The target was a DUF6980 family protein, or possibly one domain of it, from an unclassified Microbacterium. Its binding site combined an exposed strand edge with a neighbouring helix and several loops.

Target sequence: MDENDVMVPGTDATDPHSCPMMSTMVADPRFAVRYTPRDRSYAIEERGDHAPGDLRVVQRIDFCPWCGERLPTDLSEQWWDAVDRVTGGAYELGDPLTSLPEQYRTDAWWRGRFDDEGNPVLGPEP

Starting minibinder, 66 residues: QYYYLRWGGQYLPLNGPGPVAKKSKARLKRAVDKFKNEPKIHERLKEAVRFMDKLEEVQKNLPANQ

Modelled complex:
């Protein structure tokens, strides 16, 4: 039961953009728009060749196509910087995520630690 | 306009301000070498390097206030 909720309200794994249409569209596999929680990334995936390795170029979007609001900035650069610090630069493209501490496999490493522009808020880096 | 290589949940920036692009290019080139014996992946990684080079060329030709 949740009577002893020790988590701070508003620090959950809720989507950083609250548009219902965006939420519907990123969940629908027919559409190319994607949200990746680990990197807080909203993007459009390239069409076409789906090689078995699942390597794709994606294009960042800065505005929600349905409500028009600016989306929070993606944190891919910050993720690589954090992973470099934690691993001493040993983590490489193509390495399994399971070689990283659990917090870097989810949105836990960034939640509550970056503003919508991707700048650290007052607090320790993960 | 910003582009990323998406691979198994990793998002590698393919362009961006100075140090970002340099670090990403180094990571991508190491991966090209690492996967040289997996032809499908190797070719896709080389395509990403070529795309990165194309983005650098386009960026260099934009006005400085971009």
């Amino acid at each position: 039961m949740d009577e002893n909720d020790v988590m701070v309200p508003g620090t959950d794994a809720t989507d950083p953009h609250s548009c219902p249409m965006m939420s519907t569209m990123v969940a629908d596999p027919r559409f190319a728009v994607r949200y990746t929680p680990r990197d807080r990334s909203y993007a459009i995936e390239e069409r076409g060749d789906h090689a078995p390795g699942d390597l794709r170029v994606v294009q960042r979007i800065d505005f929600c196509p349905w409500c028009g609001e600016r989306l929070p900035t993606d944190l891919s650069e910050q993720w690589w910087d954090a992973v470099d610090r934690v691993t001493g630069g040993a983590y490489e493209l193509g390495d399994p995520l399971t070689s990283l501490p659990e917090q870097y496999r989810t949105d836990a490493w960034w939640r509550g630690r970056f503003d919508d522009e991707g700048n650290p808020v007052l607090g320790p880096e993960p | 306009q910003y582009y990323y290589l998406r691979w198994g949940g990793q998002y590698l920036p393919l362009n961006g301000p100075g140090p970002v692009a340099k670090k990403s290019k180094a990571r991508l080139k190491r991966a090209v070498d690492k996967f040289k014996n997996e032809p499908k992946i190797h070719e896709r990684l080389k395509e990403a390097v070529r795309f990165m080079d194309k983005l650098e060329e386009v960026q260099k030709n934009l006005p400085a206030n971009q």

The binder's first strand paired with target residues R56 to R60, while its second strand and first helix lay near target W80 and L93. Each mutant was made from the best design so far and compared with it, and only improvements were carried forward. The structures and binding effects described here, however plausible, were computed rather than measured.

## Mutant 1: I41->V

With I41->V included, the binder was predicted to track the starting design closely. This isoleucine in the second helix only grazed target G53 and L55, and valine still grazed L55. The missing carbon apparently mattered little at so peripheral a position.

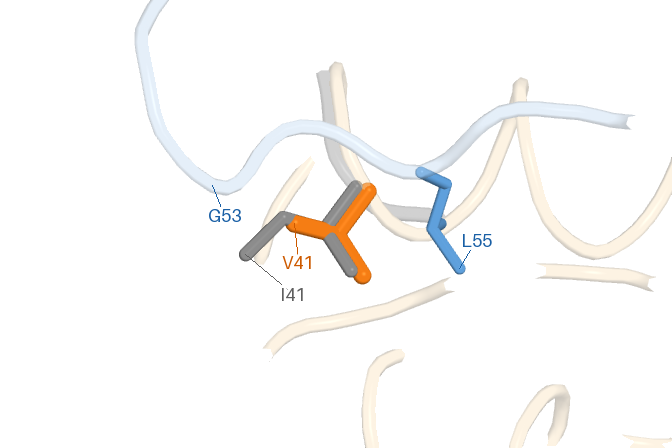
I41->V beside target G53 and L55, with the old side chain gray, the new one orange and target residues blue. In every panel, a dashed line is a polar contact in that particular model; the text follows the consensus of the predictions, so the two can differ.

## Mutant 2: Y4->I and A21->D

For Y4->I with A21->D, the prediction was essentially unchanged binding. On the first strand, isoleucine kept the backbone hydrogen bond and packing with target V58, but lost tyrosine's contacts with target R60, D74 and S76. Position 21, in the first helix, had no steady partner before or after. The contacts did not explain why the losses were tolerated.

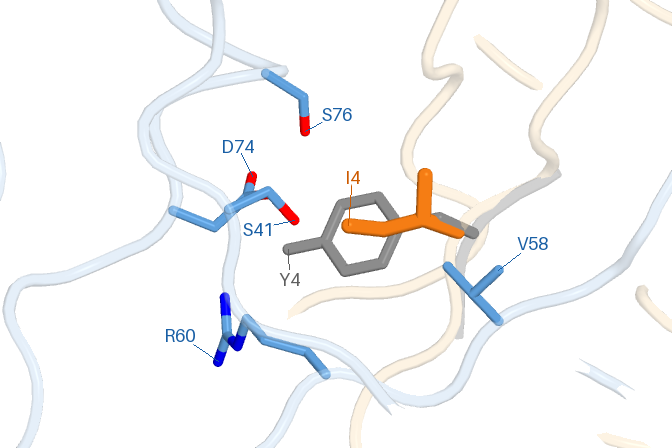
Y4->I among target S41, V58, R60, D74 and S76.

## Mutant 3: R6->Y and L12->F

R6->Y with L12->F left the predicted hold on the target about as it was. On the first strand, tyrosine removed a positive charge near target R34 but gave up a salt bridge to target E45. On the second, phenylalanine rested against target W80 and L93, as leucine had. Gains and losses may have cancelled.

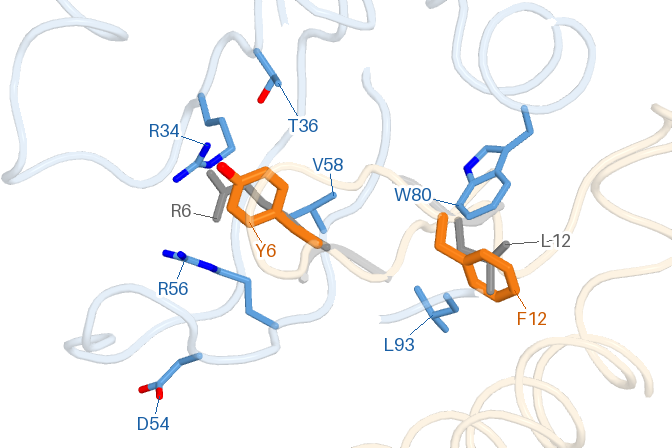
R6->Y and L12->F with target R34, R56, W80 and L93.

## Mutant 4: R6->H

With R6->H installed, the design was predicted to be a superior binder, and the edit was kept. Histidine preserved the backbone pairing with target R56 and added packing and a hydrogen bond there. The backbone of binder V20 and A21 also engaged target E77.

Relieving repulsion from target R34 may have helped, despite the lost salt bridge. However, the tyrosine mutant had shared that relief and the E77 bonds without improving, so the difference may have lain in histidine's extra hydrogen bond or in the earlier L12->F.

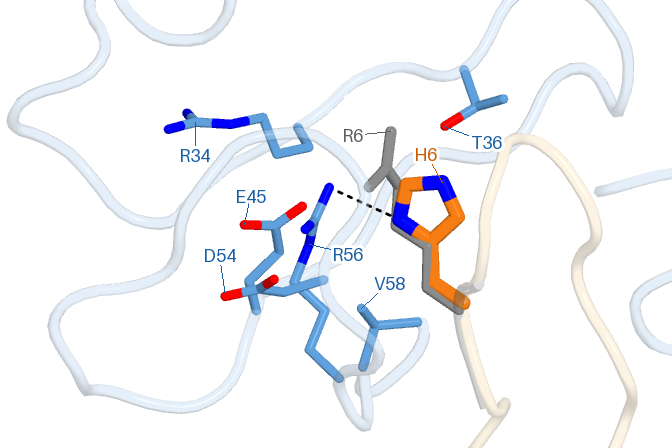
R6->H near target R34, E45, R56 and V58.

## Mutant 5: Y11->T

As long as Y11->T was included, the binder was expected to outbind the best design so far, so this edit was also kept. On the second strand, tyrosine had spread across target T36, D39, S41 and V58. Threonine instead hydrogen-bonded to target D39 and touched target S76, while binder Y4 settled against target S41 and A43. A small hydroxyl side chain probably suited the acidic partner and made room for the neighbouring ring.

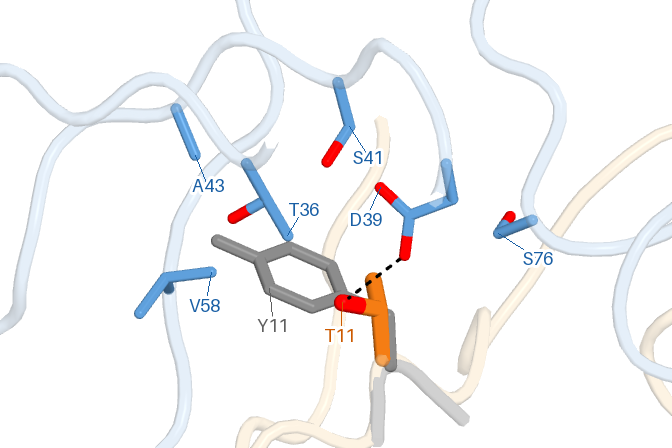
Y11->T among target T36, D39, S41, V58 and S76.

## Mutant 6: F35->Y

The prediction for F35->Y was no appreciable effect on binding. This first-helix ring only skimmed target L93 and G94. The added hydroxyl brought target D95 just within reach but formed no steady hydrogen bond, consistent with a position on the rim.

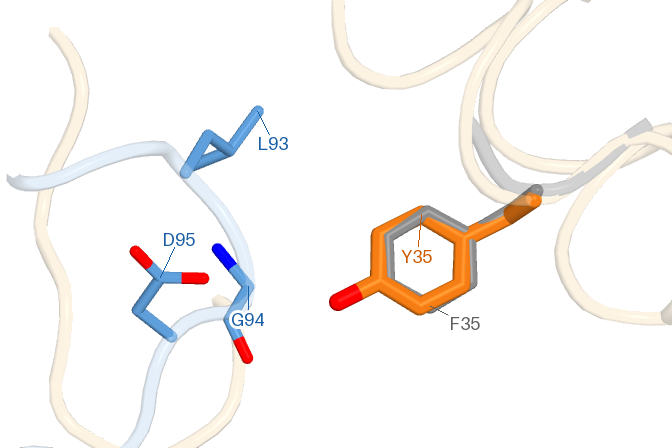
F35->Y beside target L93, G94 and D95.

## Mutant 7: Q10->D

Q10->D left the modelled hold far looser. From the second strand, glutamine had hydrogen-bonded to target Y91 and the backbone of target E92, G94 and D95. Aspartate lost the bonds to E92 and D95. Shorter, negatively charged and unable to donate hydrogen bonds, it was probably a poor match for this acidic loop.

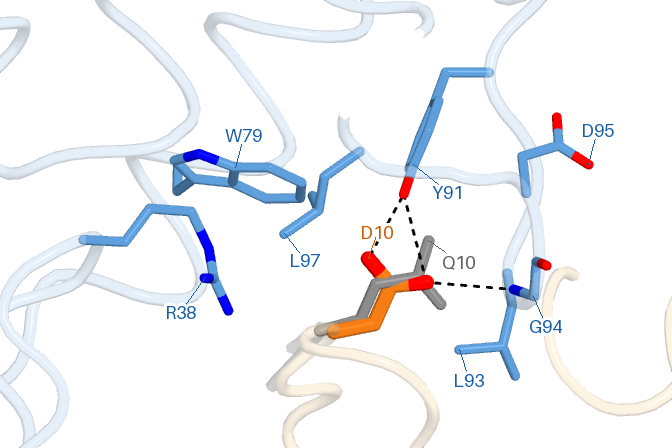
Q10->D with target Y91, L93, G94 and D95.

## Mutant 8: R27->D and N37->D

With R27->D and N37->D installed, the binder was predicted to be superior, and both edits joined R6->H and Y11->T. In the first helix, arginine had lain against target W80 and formed a salt bridge with target D84, whereas aspartate merely brushed target L93. Loop position 37 made no lasting contact in either form.

Elsewhere, binder L5 gained contact with target L93, and binder P13 and V20 gained interactions with target E77. A small resettling may have outweighed the losses, but neither edit could be credited alone.

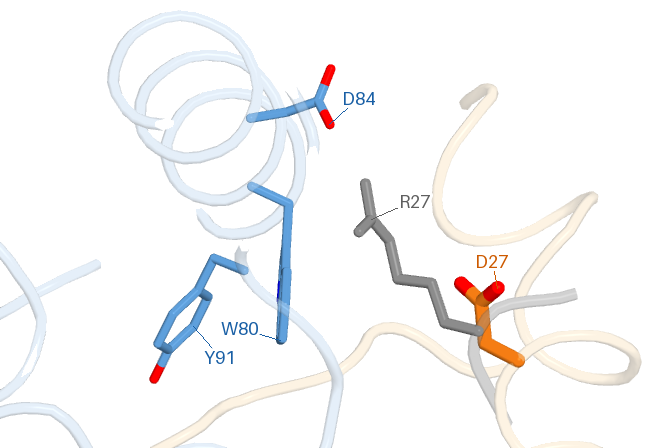
R27->D near target W80, D84 and Y91.

## Mutant 9: L14->A

With L14->A included, the binder was expected to fall far short of the best design so far. Leucine, in the loop after the second strand, had covered target V57. The mutant could not be placed reliably on the target, suggesting that a methyl group was too small to maintain this hydrophobic contact.

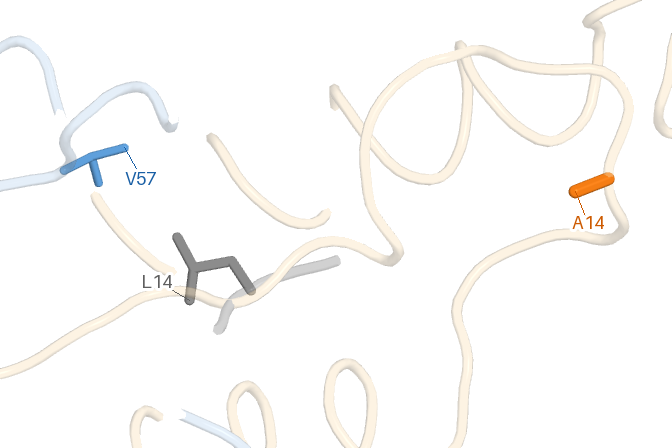
L14->A near target V57, with the mutant laid onto the earlier design's pose.

## Mutant 10: L14->N

For L14->N, the prediction was greatly reduced binding. Asparagine is close to leucine in size but polar, and again no dependable binding arrangement emerged. Together with the alanine result, this suggested that target V57 needed a partner with both bulk and hydrophobicity.

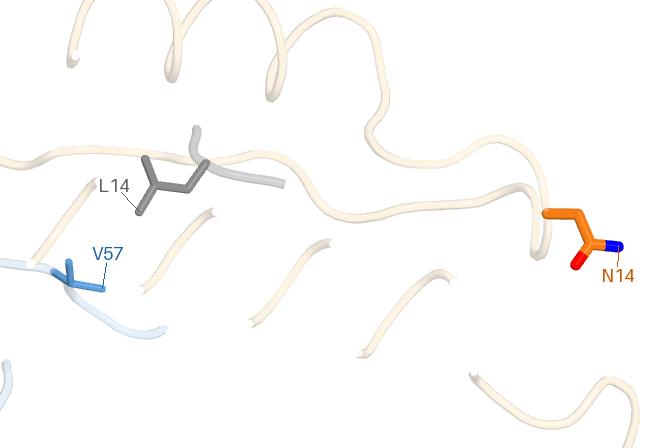
L14->N near target V57, superimposed on the earlier design's pose.

## Mutant 11: G9->A

G9->A left the predicted hold much looser. In the turn between the binder's strands, the glycine backbone had hydrogen-bonded to target R38. The mutant's placement was uncertain, but glycine adopts backbone angles that other residues resist, so even a methyl group may have strained the turn.

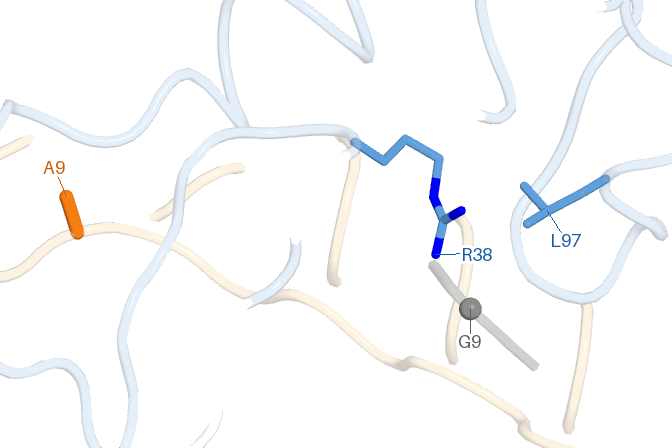
G9->A near target R38 and L97, laid onto the earlier design's pose.

## Mutant 12: G8->L

With G8->L installed, the design was predicted to be a far inferior binder. This glycine in the same turn had made a backbone-to-backbone hydrogen bond with target G53. Leucine gave no trustworthy model of the complex, perhaps because it distorted the turn or obstructed that close approach.

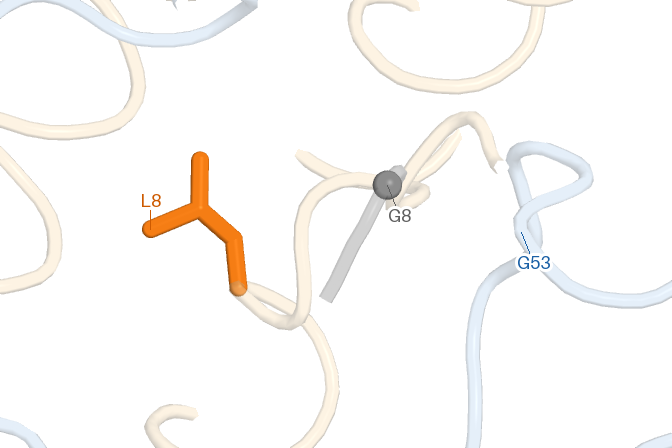
G8->L beside target G53, superimposed on the earlier design's pose.

## Mutant 13: Y4->E

As long as it carried Y4->E, the binder was expected to underperform the best design so far. Glutamate kept the strand pairing and hydrogen-bonded to target S41, but lost much of the ring's packing and replaced a hydrogen bond to target D74 with a nearby like charge. Since isoleucine had been tolerated in an earlier double mutant, repulsion seemed a likelier cause than loss of the ring alone.

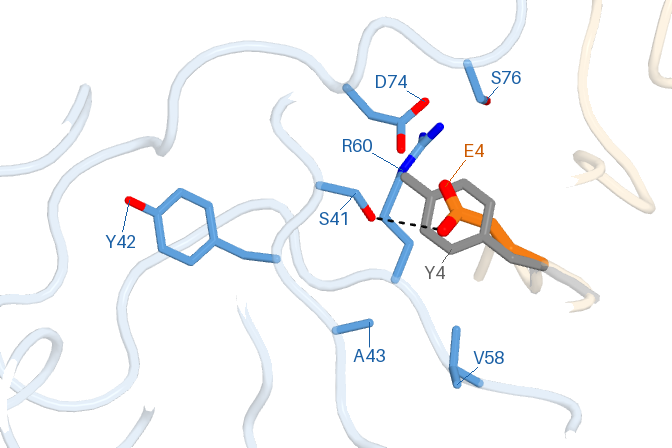
Y4->E among target S41, A43, V58, R60 and D74.

## Mutant 14: G8->M

The computed result for G8->M was sharply reduced binding. Where glycine had bonded to the backbone of target G53, methionine left the binder's position unresolved. A flexible, unbranched side chain thus fared like leucine, suggesting that the turn depended on glycine itself.

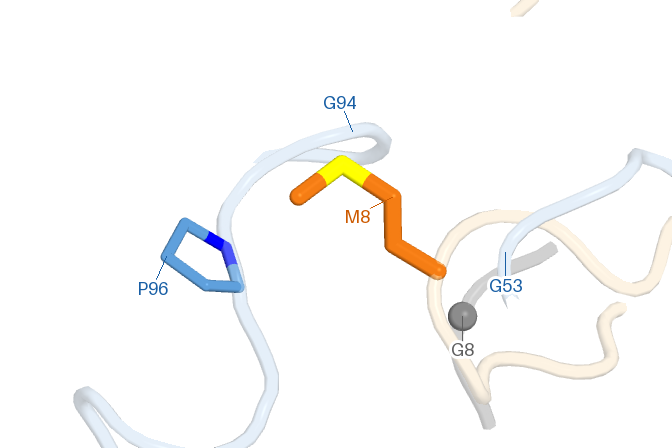
G8->M with target G53, G94 and P96.

## Mutant 15: P19->N

P19->N left the modelled hold far looser. Proline had only brushed target E77, and asparagine found no steady partner, so direct contacts explained little. Proline may have fixed the shape of the start of the first helix, since binder Y4, L5 and P13 all lost some packing without it.

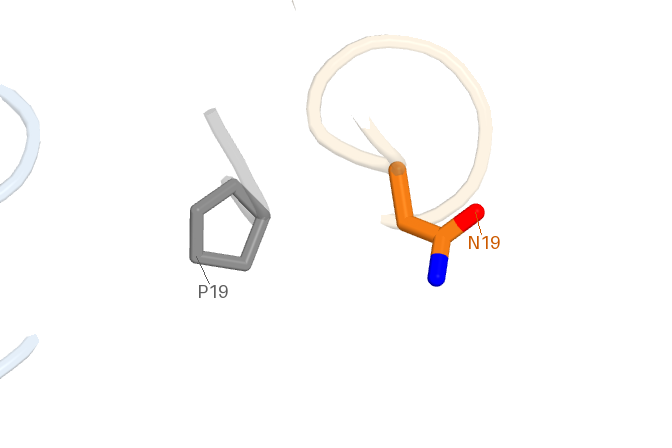
P19->N with the old binder laid onto the new pose and no target residue close enough to draw.

## Mutant 16: V20->F

With V20->F installed, the binder was predicted to be far inferior. Valine had nestled against target E77 and W80, its backbone hydrogen-bonded to E77. Phenylalanine kept only the E77 packing, and binder A21 lost its backbone bond too. The larger ring probably displaced this end of the helix.

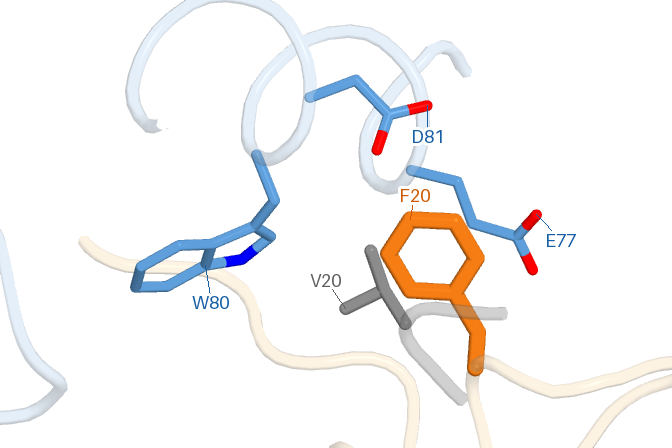
V20->F near target E77, W80 and D81.

## Mutant 17: T11->E

With T11->E included, the binder was expected to trail the best design so far by a wide margin. Glutamate hydrogen-bonded to target T36 and S41, but put a negative charge beside target D39, threonine's former partner. Binder Y4 also lost its packing on target S41 and A43. Repulsion and crowding likely outweighed the new bonds.

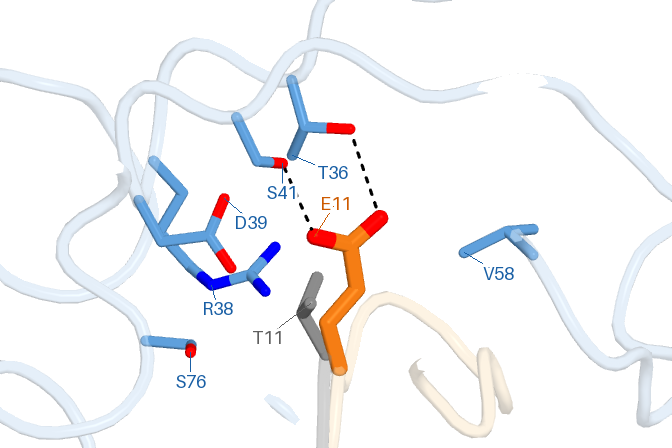
T11->E among target T36, R38, D39 and S41.

## Mutant 18: A21->E

For A21->E, the prediction was much weaker binding. Alanine's backbone had hydrogen-bonded to target E77, whereas glutamate made no stable contact, possibly because the acids repelled each other. A21->D had been tolerated alongside Y4->I, but in a design where that backbone bond had not yet formed.

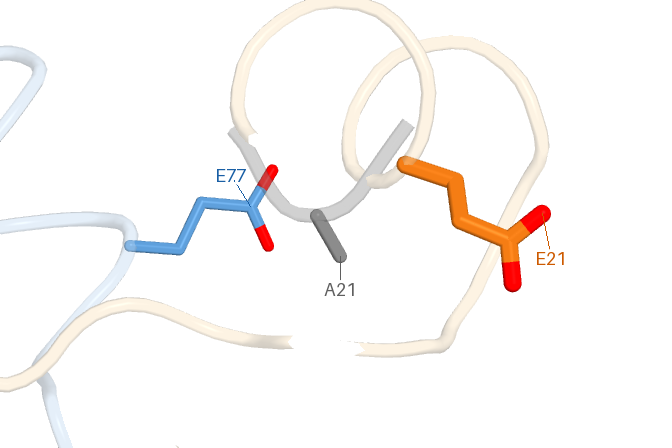
A21->E beside target E77.

## The best design and the target's preferences

The best design overall was mutant 8, which carried R6->H, Y11->T, R27->D and N37->D. It was predicted to bind far better than the start, with a confidently modelled interface.

Final sequence: QYYYLHWGGQTLPLNGPGPVAKKSKADLKRAVDKFKDEPKIHERLKEAVRFMDKLEEVQKNLPANQ

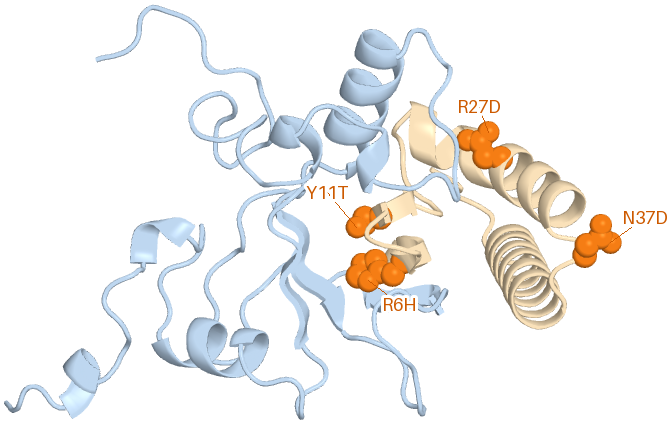
The whole final complex, with the target pale blue, the binder pale orange and side chains that differ from the start as orange spheres.

The predictions favored a binder hairpin whose Y2, Y4 and H6 paired through their backbones with target R60, V58 and R56. Along that hairpin they preferred an uncharged residue at position 4, histidine at 6, glycines at 8 and 9, glutamine's long amide at 10 and threonine's small hydroxyl side chain at 11. Binder L5, W7 and L12 supplied hydrophobic cover for the surface formed by target L55, W80 and L93.

Beyond the hairpin, they favored leucine at 14 against target V57, a compact proline, valine and alanine at 19 to 21 near target E77, and aspartates at 27 and 37, tested only as a pair. They argued against side chains in the glycine turn, a small or polar residue at 14, a large ring at 20, and acids facing target D39, D74, E77 or the loop from E92 to D95.